The target was the Pol polyprotein of Plakobranchus ocellatus, possibly a single domain of it.

Target sequence: MSSNPVLILPDLNKQFVVRSDASSKAIGAVLLQEKDGILRPISYVSRKLLDREQNYPICEKECLGVVFAVHKFARYLMMRKFLLQVDSKVLTVMKINKSLNPRLLRWSLALQGFAYDVEHIPGPQNRISDILSRF

Starting binder sequence: SERHKKIMRFEIQVSENMISEVREFSENNKGKDDLDLDFLEEIKKLLERRLRKVRRLHKEEKIPKFKKKFKKNAFELEEVIGDIQKLIEIQKAN

Backbone model:
């Protein structure tokens, strides 16, 4: 709690990793890279949810977090294939038929200009506060 | 260059994915009057941004096969934008 995490400088020759997290009132994201054999944070961002966003189901807040993360880190991620680490709630929403829900379609369209692989991680390991406390 | 061709194939694929998703959405929601207008307007803006980029790529592209694909992408983007606009008008009629 009292110590800040040690952030590394970005290495444009290495793959970027993105994680995001959502709570009832906020979304957050961390940009990471492997250095010295372990995954280390480069930068993190967060914002409070708008009133209308706070009423979204938690799984949709998680998807909003992913879109927030990708767009906030866009200058590192544009024209580079990155690794998007997500929990099962996000994977489930990504598989829901977007042809029935304009909110999900909007998010899917917002991600189309980015190239990424998806990797599942357990939800407790994906929380930004938990990630930062381990460094 | 090979880097140029790789980038252009990526841009074509992005456009095709967007067109496919919106086409399916429009078919499944044809005539519906209970859709959220704000999200439909946001979808339209994302499609219009893509269309502007595709029109620029079409104008600038020298390689005939890519230029032809960007022309097709632009036409299909105009079609799916029109489909979304029809849904928008249905919501406003209430």
């Amino acid at each position: 709690m009292s110590s800040n995490p040690v952030l590394i400088l970005p290495d444009l020759n290495k793959q970027f990793v993105v994680r995001s997290d959502a709570s009832s009132k906020a979304i957050g994201a961390v940009l990471l890279q492997e250095k010295d054999g372990i995954l280390r944070p480069i930068s993190y961002v967060s914002r409070k949810l708008l009133d209308r966003e706070q009423n979204y189901p938690i799984c949709e807040k998680e998807c909003l977090g992913v879109v927030f993360a990708v767009h906030k880190f866009a200058r590192y991620l544009m024209m580079r294939k990155f690794l998007l680490q997500v929990d099962s709630k996000v994977l489930t929403v990504m598989k829901i038929n977007k042809s029935l829900n304009p909110r999900l379609l909007r998010w899917s369209l917002a991600l189309q200009g980015f190239a990424y692989d998806v990797e599942h991680i357990p939800g407790p390991q994906n929380r930004i506060s938990d990630i930062l406390s381990r460094f | 260059s090979e880097r140029h061709k790789k980038i252009m194939r990526f841009e074509i694929q992005v456009s095709e994915n967007m067109i496919s998703e919106v086409r399916e959405f429009s078919e499944n929601n044809k005539g519906k009057d209970d859709l959220d207008l704000d999200f439909l307007e946001e979808i339209k803006k994302l499609l219009e941004r893509r269309l502007r980029k595709v029109r620029r790529l079409h104008k600038e592209e020298k390689i005939p096969k890519f230029k032809k694909k960007f022309k097709k992408n632009a036409f299909e983007l105009e079609e799916v934008i029109g489909d979304i606009q029809k849904l928008i008008e249905i919501q406003k009629a209430n």

The structures were computed rather than measured, so every effect on binding is a prediction.

The first mutant carried Asn17→Val in helix 1 of the binder, and the model judged it much less likely to bind than the starting design. Asn17 had formed a hydrogen bond with the target's Gln112, whereas the mutant could not be placed on the target with confidence. Valine has no polar side-chain group and is a modest helix former, though without a reliable structure the cause remained uncertain.

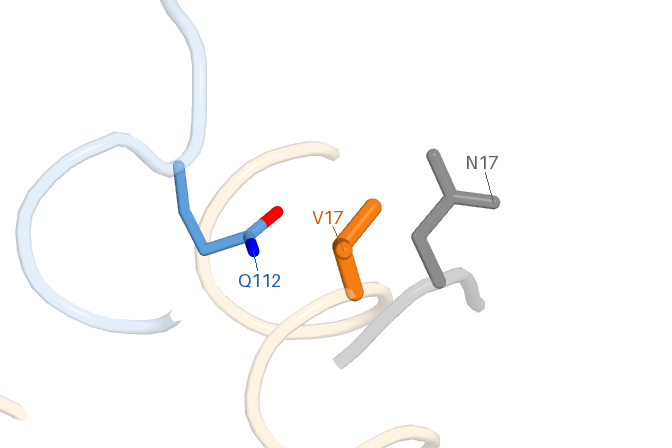
Asn17→Val beside the target's Gln112, with the old side chain in gray, the new one in orange and target residues in blue. Only one of the repeated predictions is pictured each time, with dashes for its possible hydrogen bonds; a bond that most other predictions lack is treated as absent in the text.

Glu42→Phe, in helix 2, also made binding far less likely by the model. The glutamate had lain against the target's Arg106 and formed a salt bridge with it. Phenylalanine kept the contact without the charge pairing, and a new salt bridge between the binder's Glu21 and the target's Lys98 did not compensate. A bulky, rigid ring may have been a poor fit beside this arginine.

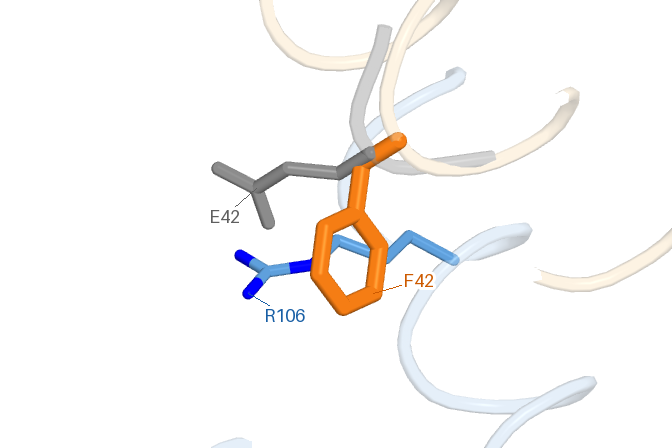
Glu42→Phe with the target's Arg106.

With Glu21→Gln in helix 1, the binder was predicted to be less likely to bind. Glu21 had hydrogen-bonded to Ser108 and Gln112 of the target, and glutamine retained only the bond to Ser108. The binder's Phe25 and Leu35 gained contacts with the target's Asn101 and Pro102, respectively. Since the two side chains are almost the same size, the loss probably reflected the value of a charged carboxylate as a hydrogen-bond acceptor.

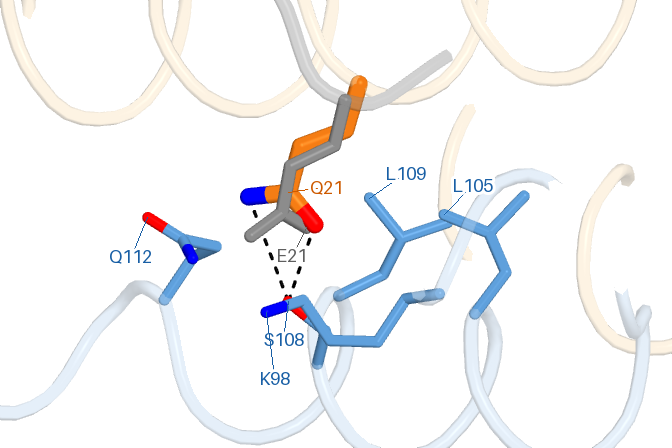
Glu21→Gln among the target's Lys98, Leu105, Ser108, Leu109 and Gln112.

The next mutant, Ser15→Ala in helix 1, was more likely to bind according to the model, and it became the running best. Neither residue touched the target consistently, although the binder's Glu21 gained a salt bridge to the target's Lys98. Alanine favors helical structure more than serine does, so it may have steadied the helix that presents Glu21 and its neighbors.

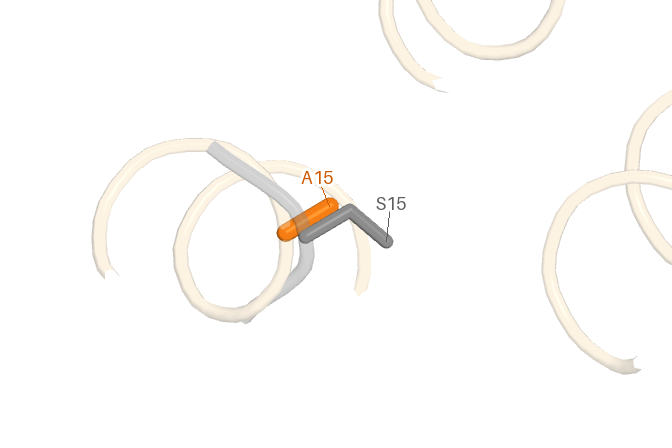
Ser15→Ala, with no target residue near enough to be drawn.

Introducing Val14→Ala into helix 1 of this new running best lowered the predicted likelihood of binding. Valine had rested on the target's Gln112 and Gly113, while alanine only grazed Gln112. The smaller side chain thus covered less of this target loop, though that alone did not establish the cause.

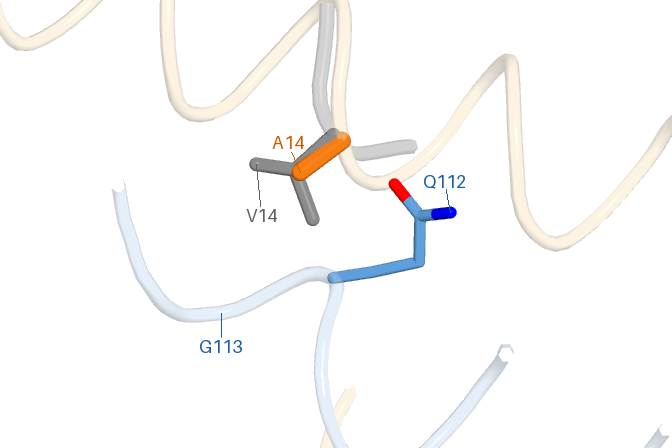
Val14→Ala opposite the target's Gln112 and Gly113.

The Asn17→Arg mutant was less likely to bind, by the model, than the running best. Asn17 now made only marginal contact with the target's Gln112, and arginine restored a hydrogen bond to it. The contacts therefore did not explain the decline, and a bond to Gln112 was evidently not enough to make a residue suitable here.

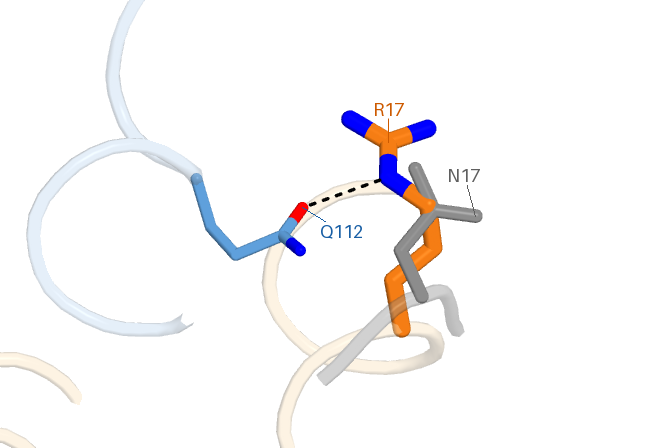
Asn17→Arg with the target's Gln112.

For Ile43→Leu in helix 2, the model found binding much less likely. Ile43 had nestled among Pro102, Leu105, Arg106 and Leu109 on a helix of the target, but the leucine mutant yielded no trustworthy arrangement of the complex. The two residues share their size and hydrophobicity and differ in where they branch, which suggested that this site was sensitive to shape.

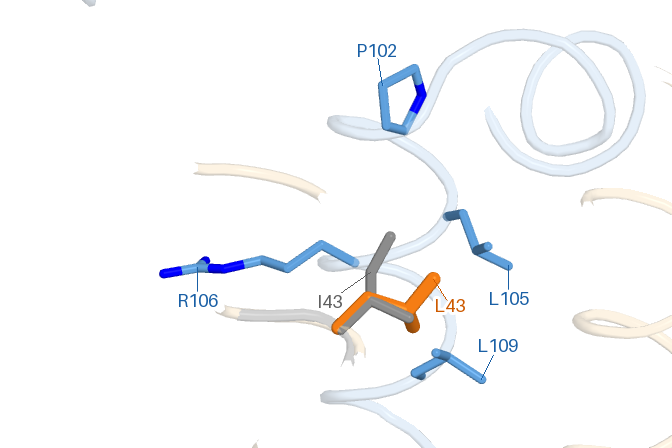
Ile43→Leu among the target's Pro102, Leu105, Arg106 and Leu109, with the mutant superimposed on the earlier design's pose.

Ile43→Met likewise left the binder far less likely to bind in the prediction. Methionine still reached the target's Pro102, Leu105 and Leu109 but no longer met Arg106, and the binder's Asn28 lost its contact with the target's Leu100. Together with the leucine mutant, this implied that the site preferred the compact branching of isoleucine, close to the backbone, and that hydrophobicity alone was insufficient.

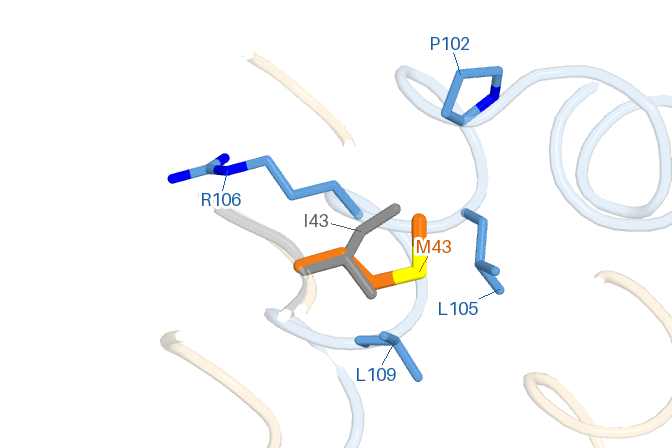
Ile43→Met with the target's Pro102, Leu105, Arg106 and Leu109.

The mutation Val14→Ile produced a large fall in the modeled likelihood of binding. Isoleucine touched the target's Gln112 and Gly113 just as valine had, but contacts changed elsewhere. The binder's Phe10 moved from the target's Phe114 and Ala115 to Met78 and Met79, and the binder's Phe39 met the target's Tyr56. The added bulk may have nudged helix 1 out of its preferred position.

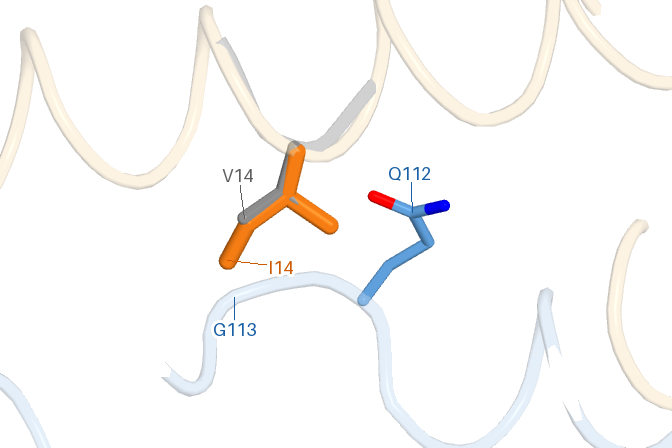
Val14→Ile near the target's Gln112 and Gly113, with the old binder superimposed on the new pose.

Ile7→Leu, near the start of helix 1, was about as likely to bind as the running best, by the model, and was not retained. Both residues leaned on the target's Met79. The binder's Phe10 lost contact with the target's Phe114 and Ala115, as did the binder's Glu42 with Arg106, at no clear cost. Position 7 seemed less demanding of shape than position 43, where the same exchange had been so damaging.

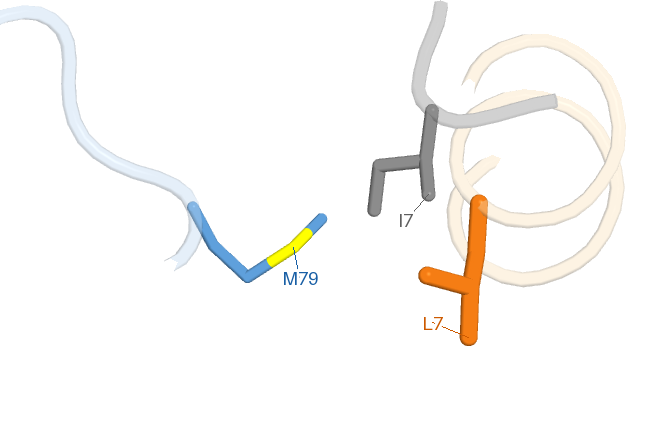
Ile7→Leu beside the target's Met79.

The model rated Phe10→His, also in helix 1, as less likely to bind. Phenylalanine had covered the target's Gly113, Phe114 and Ala115, whereas histidine sat against Met79 and Gly113 and hydrogen-bonded to the Gly113 backbone. Elsewhere, the binder's Phe39 touched the target's Tyr56, and the binder's Glu42 formed a salt bridge with the target's Arg52. These gains did not offset the change, perhaps because the largely nonpolar patch suited a larger, more hydrophobic ring.

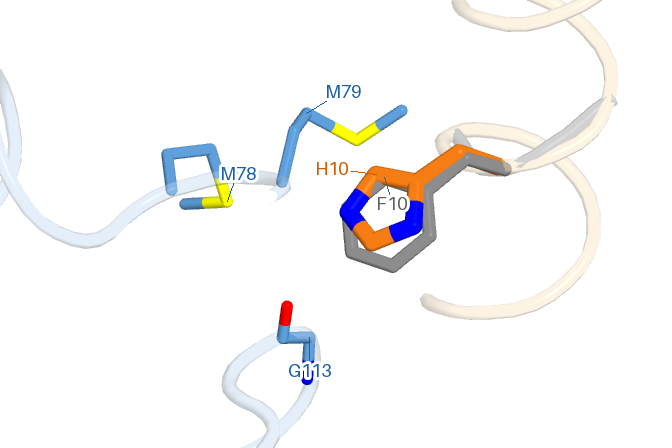
Phe10→His with the target's Met78, Met79 and Gly113, the old binder superimposed on the new pose.

Phe39→Asp in helix 2 raised the predicted likelihood of binding, and this mutant, which also carried Ala15, became the running best. The phenylalanine had lain among the target's Arg52, Pro102, Arg103 and Arg106, a strongly positive neighborhood. Aspartate remained against Pro102 and Arg103, accepted a hydrogen bond from the Arg103 backbone and formed a salt bridge with Arg106. The binder's Leu35 also came into contact with Pro102. A short acidic side chain plausibly complemented both the positive charge and the exposed backbone at the start of the target helix.

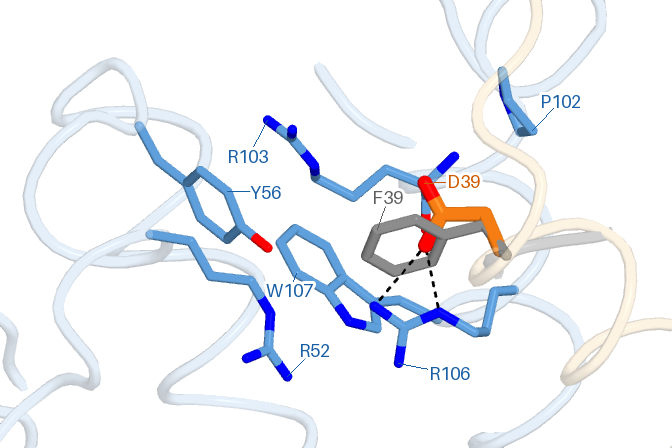
Phe39→Asp among the target's Arg52, Tyr56, Pro102, Arg103, Arg106 and Trp107.

On this background, Val14→Thr left the modeled likelihood of binding essentially unchanged, and valine was kept. Threonine maintained the contact with the target's Gln112 but not with Gly113. Its outline resembles that of valine, and its tolerance suggested that the position did not need to be wholly nonpolar.

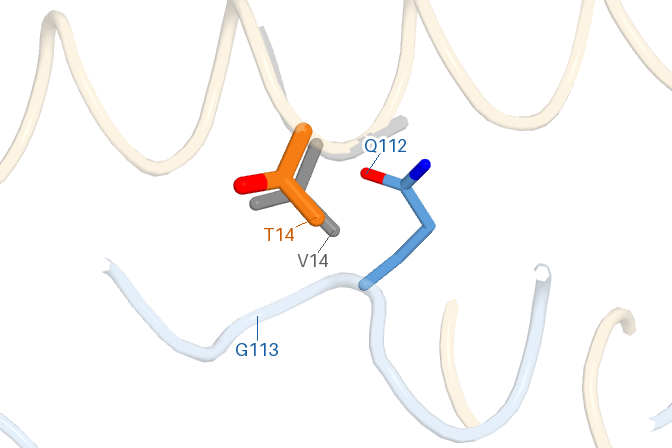
Val14→Thr opposite the target's Gln112 and Gly113.

Binding became less likely, by the model, with Asp39→Ile. Isoleucine touched the target's Pro102, Arg103 and Arg106 but could make neither the backbone hydrogen bond nor the salt bridge of aspartate. The binder's Glu42 paired with Arg106 instead, and the binder's Phe25 lost contact with the target's Leu100. Aspartate had now outperformed both an aromatic and an aliphatic residue, supporting the inference that its polar interactions mattered.

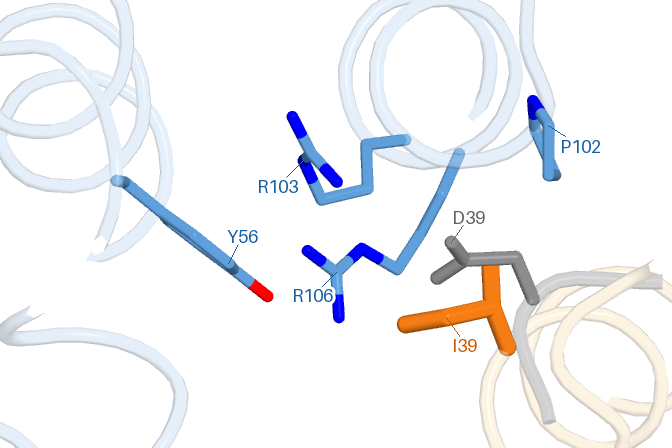
Asp39→Ile with the target's Tyr56, Pro102, Arg103 and Arg106.

The Glu42→Met mutant was predicted to be neither more nor less likely to bind, and it was not carried forward. In the running best, Glu42 lay along the target's Arg106 without a salt bridge, and methionine did the same. With the binder's Asp39 supplying the charge partner, a flexible neutral chain apparently sufficed. Phenylalanine had been tested before Asp39 was present, so its poor showing could have reflected shape, lost charge or both.

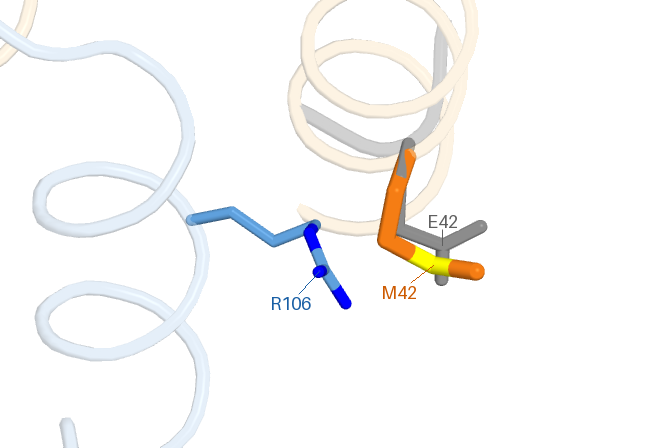
Glu42→Met beside the target's Arg106.

Val14→Ser made no appreciable difference to how likely the model found binding, and the running best stood. Serine only brushed the target's Gln112 and Gly113, against which valine had sat firmly. Reduced contact was therefore an incomplete explanation for the earlier alanine result. The hydroxyl group or the arrival of Asp39 in the binder might have accounted for the difference, but the contacts did not settle it.

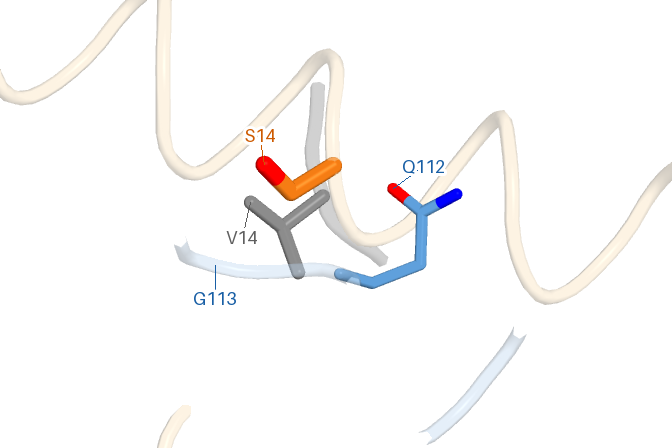
Val14→Ser near the target's Gln112 and Gly113.

With Val14→Leu, the model judged the binder less likely to bind. Leucine kept valine's contact with the target's Gln112 but lost Gly113. Farther away, the binder's Asp36 gained a salt bridge to the target's Arg103, while the binder's Phe25 parted from the target's Leu100. Both larger residues tried at position 14 had fared worse than valine, consistent with limited room against this loop.

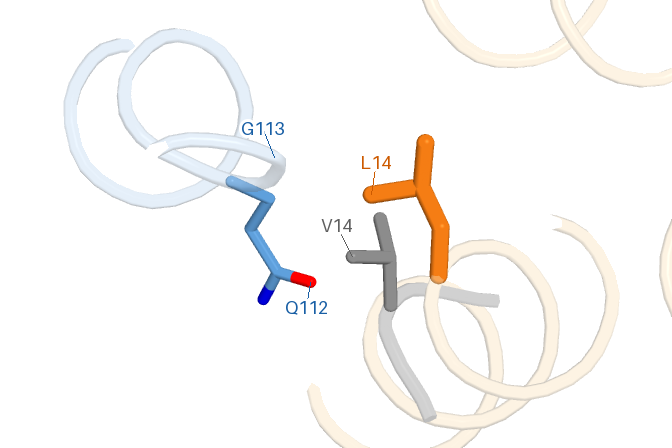
Val14→Leu with the target's Gln112 and Gly113.

The best design overall combined Ser15→Ala and Phe39→Asp. By the model it was far more likely to bind than the starting design, and its interface was predicted with confidence.

Final binder sequence: SERHKKIMRFEIQVAENMISEVREFSENNKGKDDLDLDDLEEIKKLLERRLRKVRRLHKEEKIPKFKKKFKKNAFELEEVIGDIQKLIEIQKAN

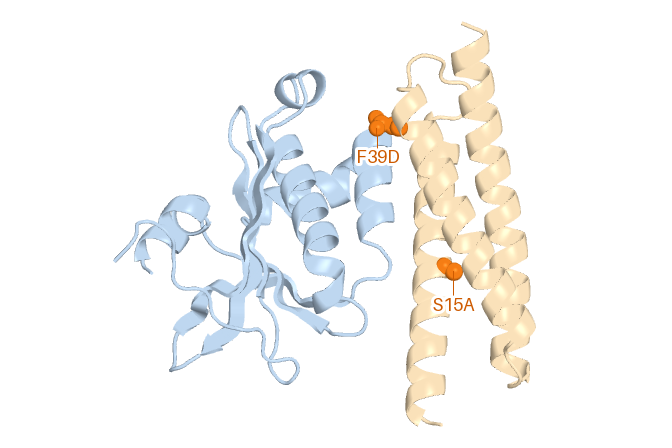
The final complex, with the target in pale blue, the binder in pale orange and the side chains that differ from the start as orange spheres.

For this target, the predictions favored a binder with hydrophobic side chains against the helix running through Pro102, Leu105 and Leu109. Isoleucine at binder position 43 was central, and neither leucine nor methionine could replace it. The binder's Met18, Val22, Phe25 and Leu46 completed this surface, although they were not varied. Around it, the model preferred acidic binder residues: aspartate at 39 for the target's Arg106 and the Arg103 backbone, and glutamate at 21 for Lys98, Ser108 and Gln112.

Elsewhere in the binder, the predictions favored phenylalanine over histidine at 10, alanine over serine at 15, and asparagine over valine or arginine at 17. Position 7 accepted isoleucine or leucine, and position 42 accepted glutamate or, with Asp39 present, methionine. Position 14 suited valine and tolerated threonine or serine. The model argued against alanine or added bulk at 14, a neutral amide at 21, a hydrophobic residue at 39 and phenylalanine at 42.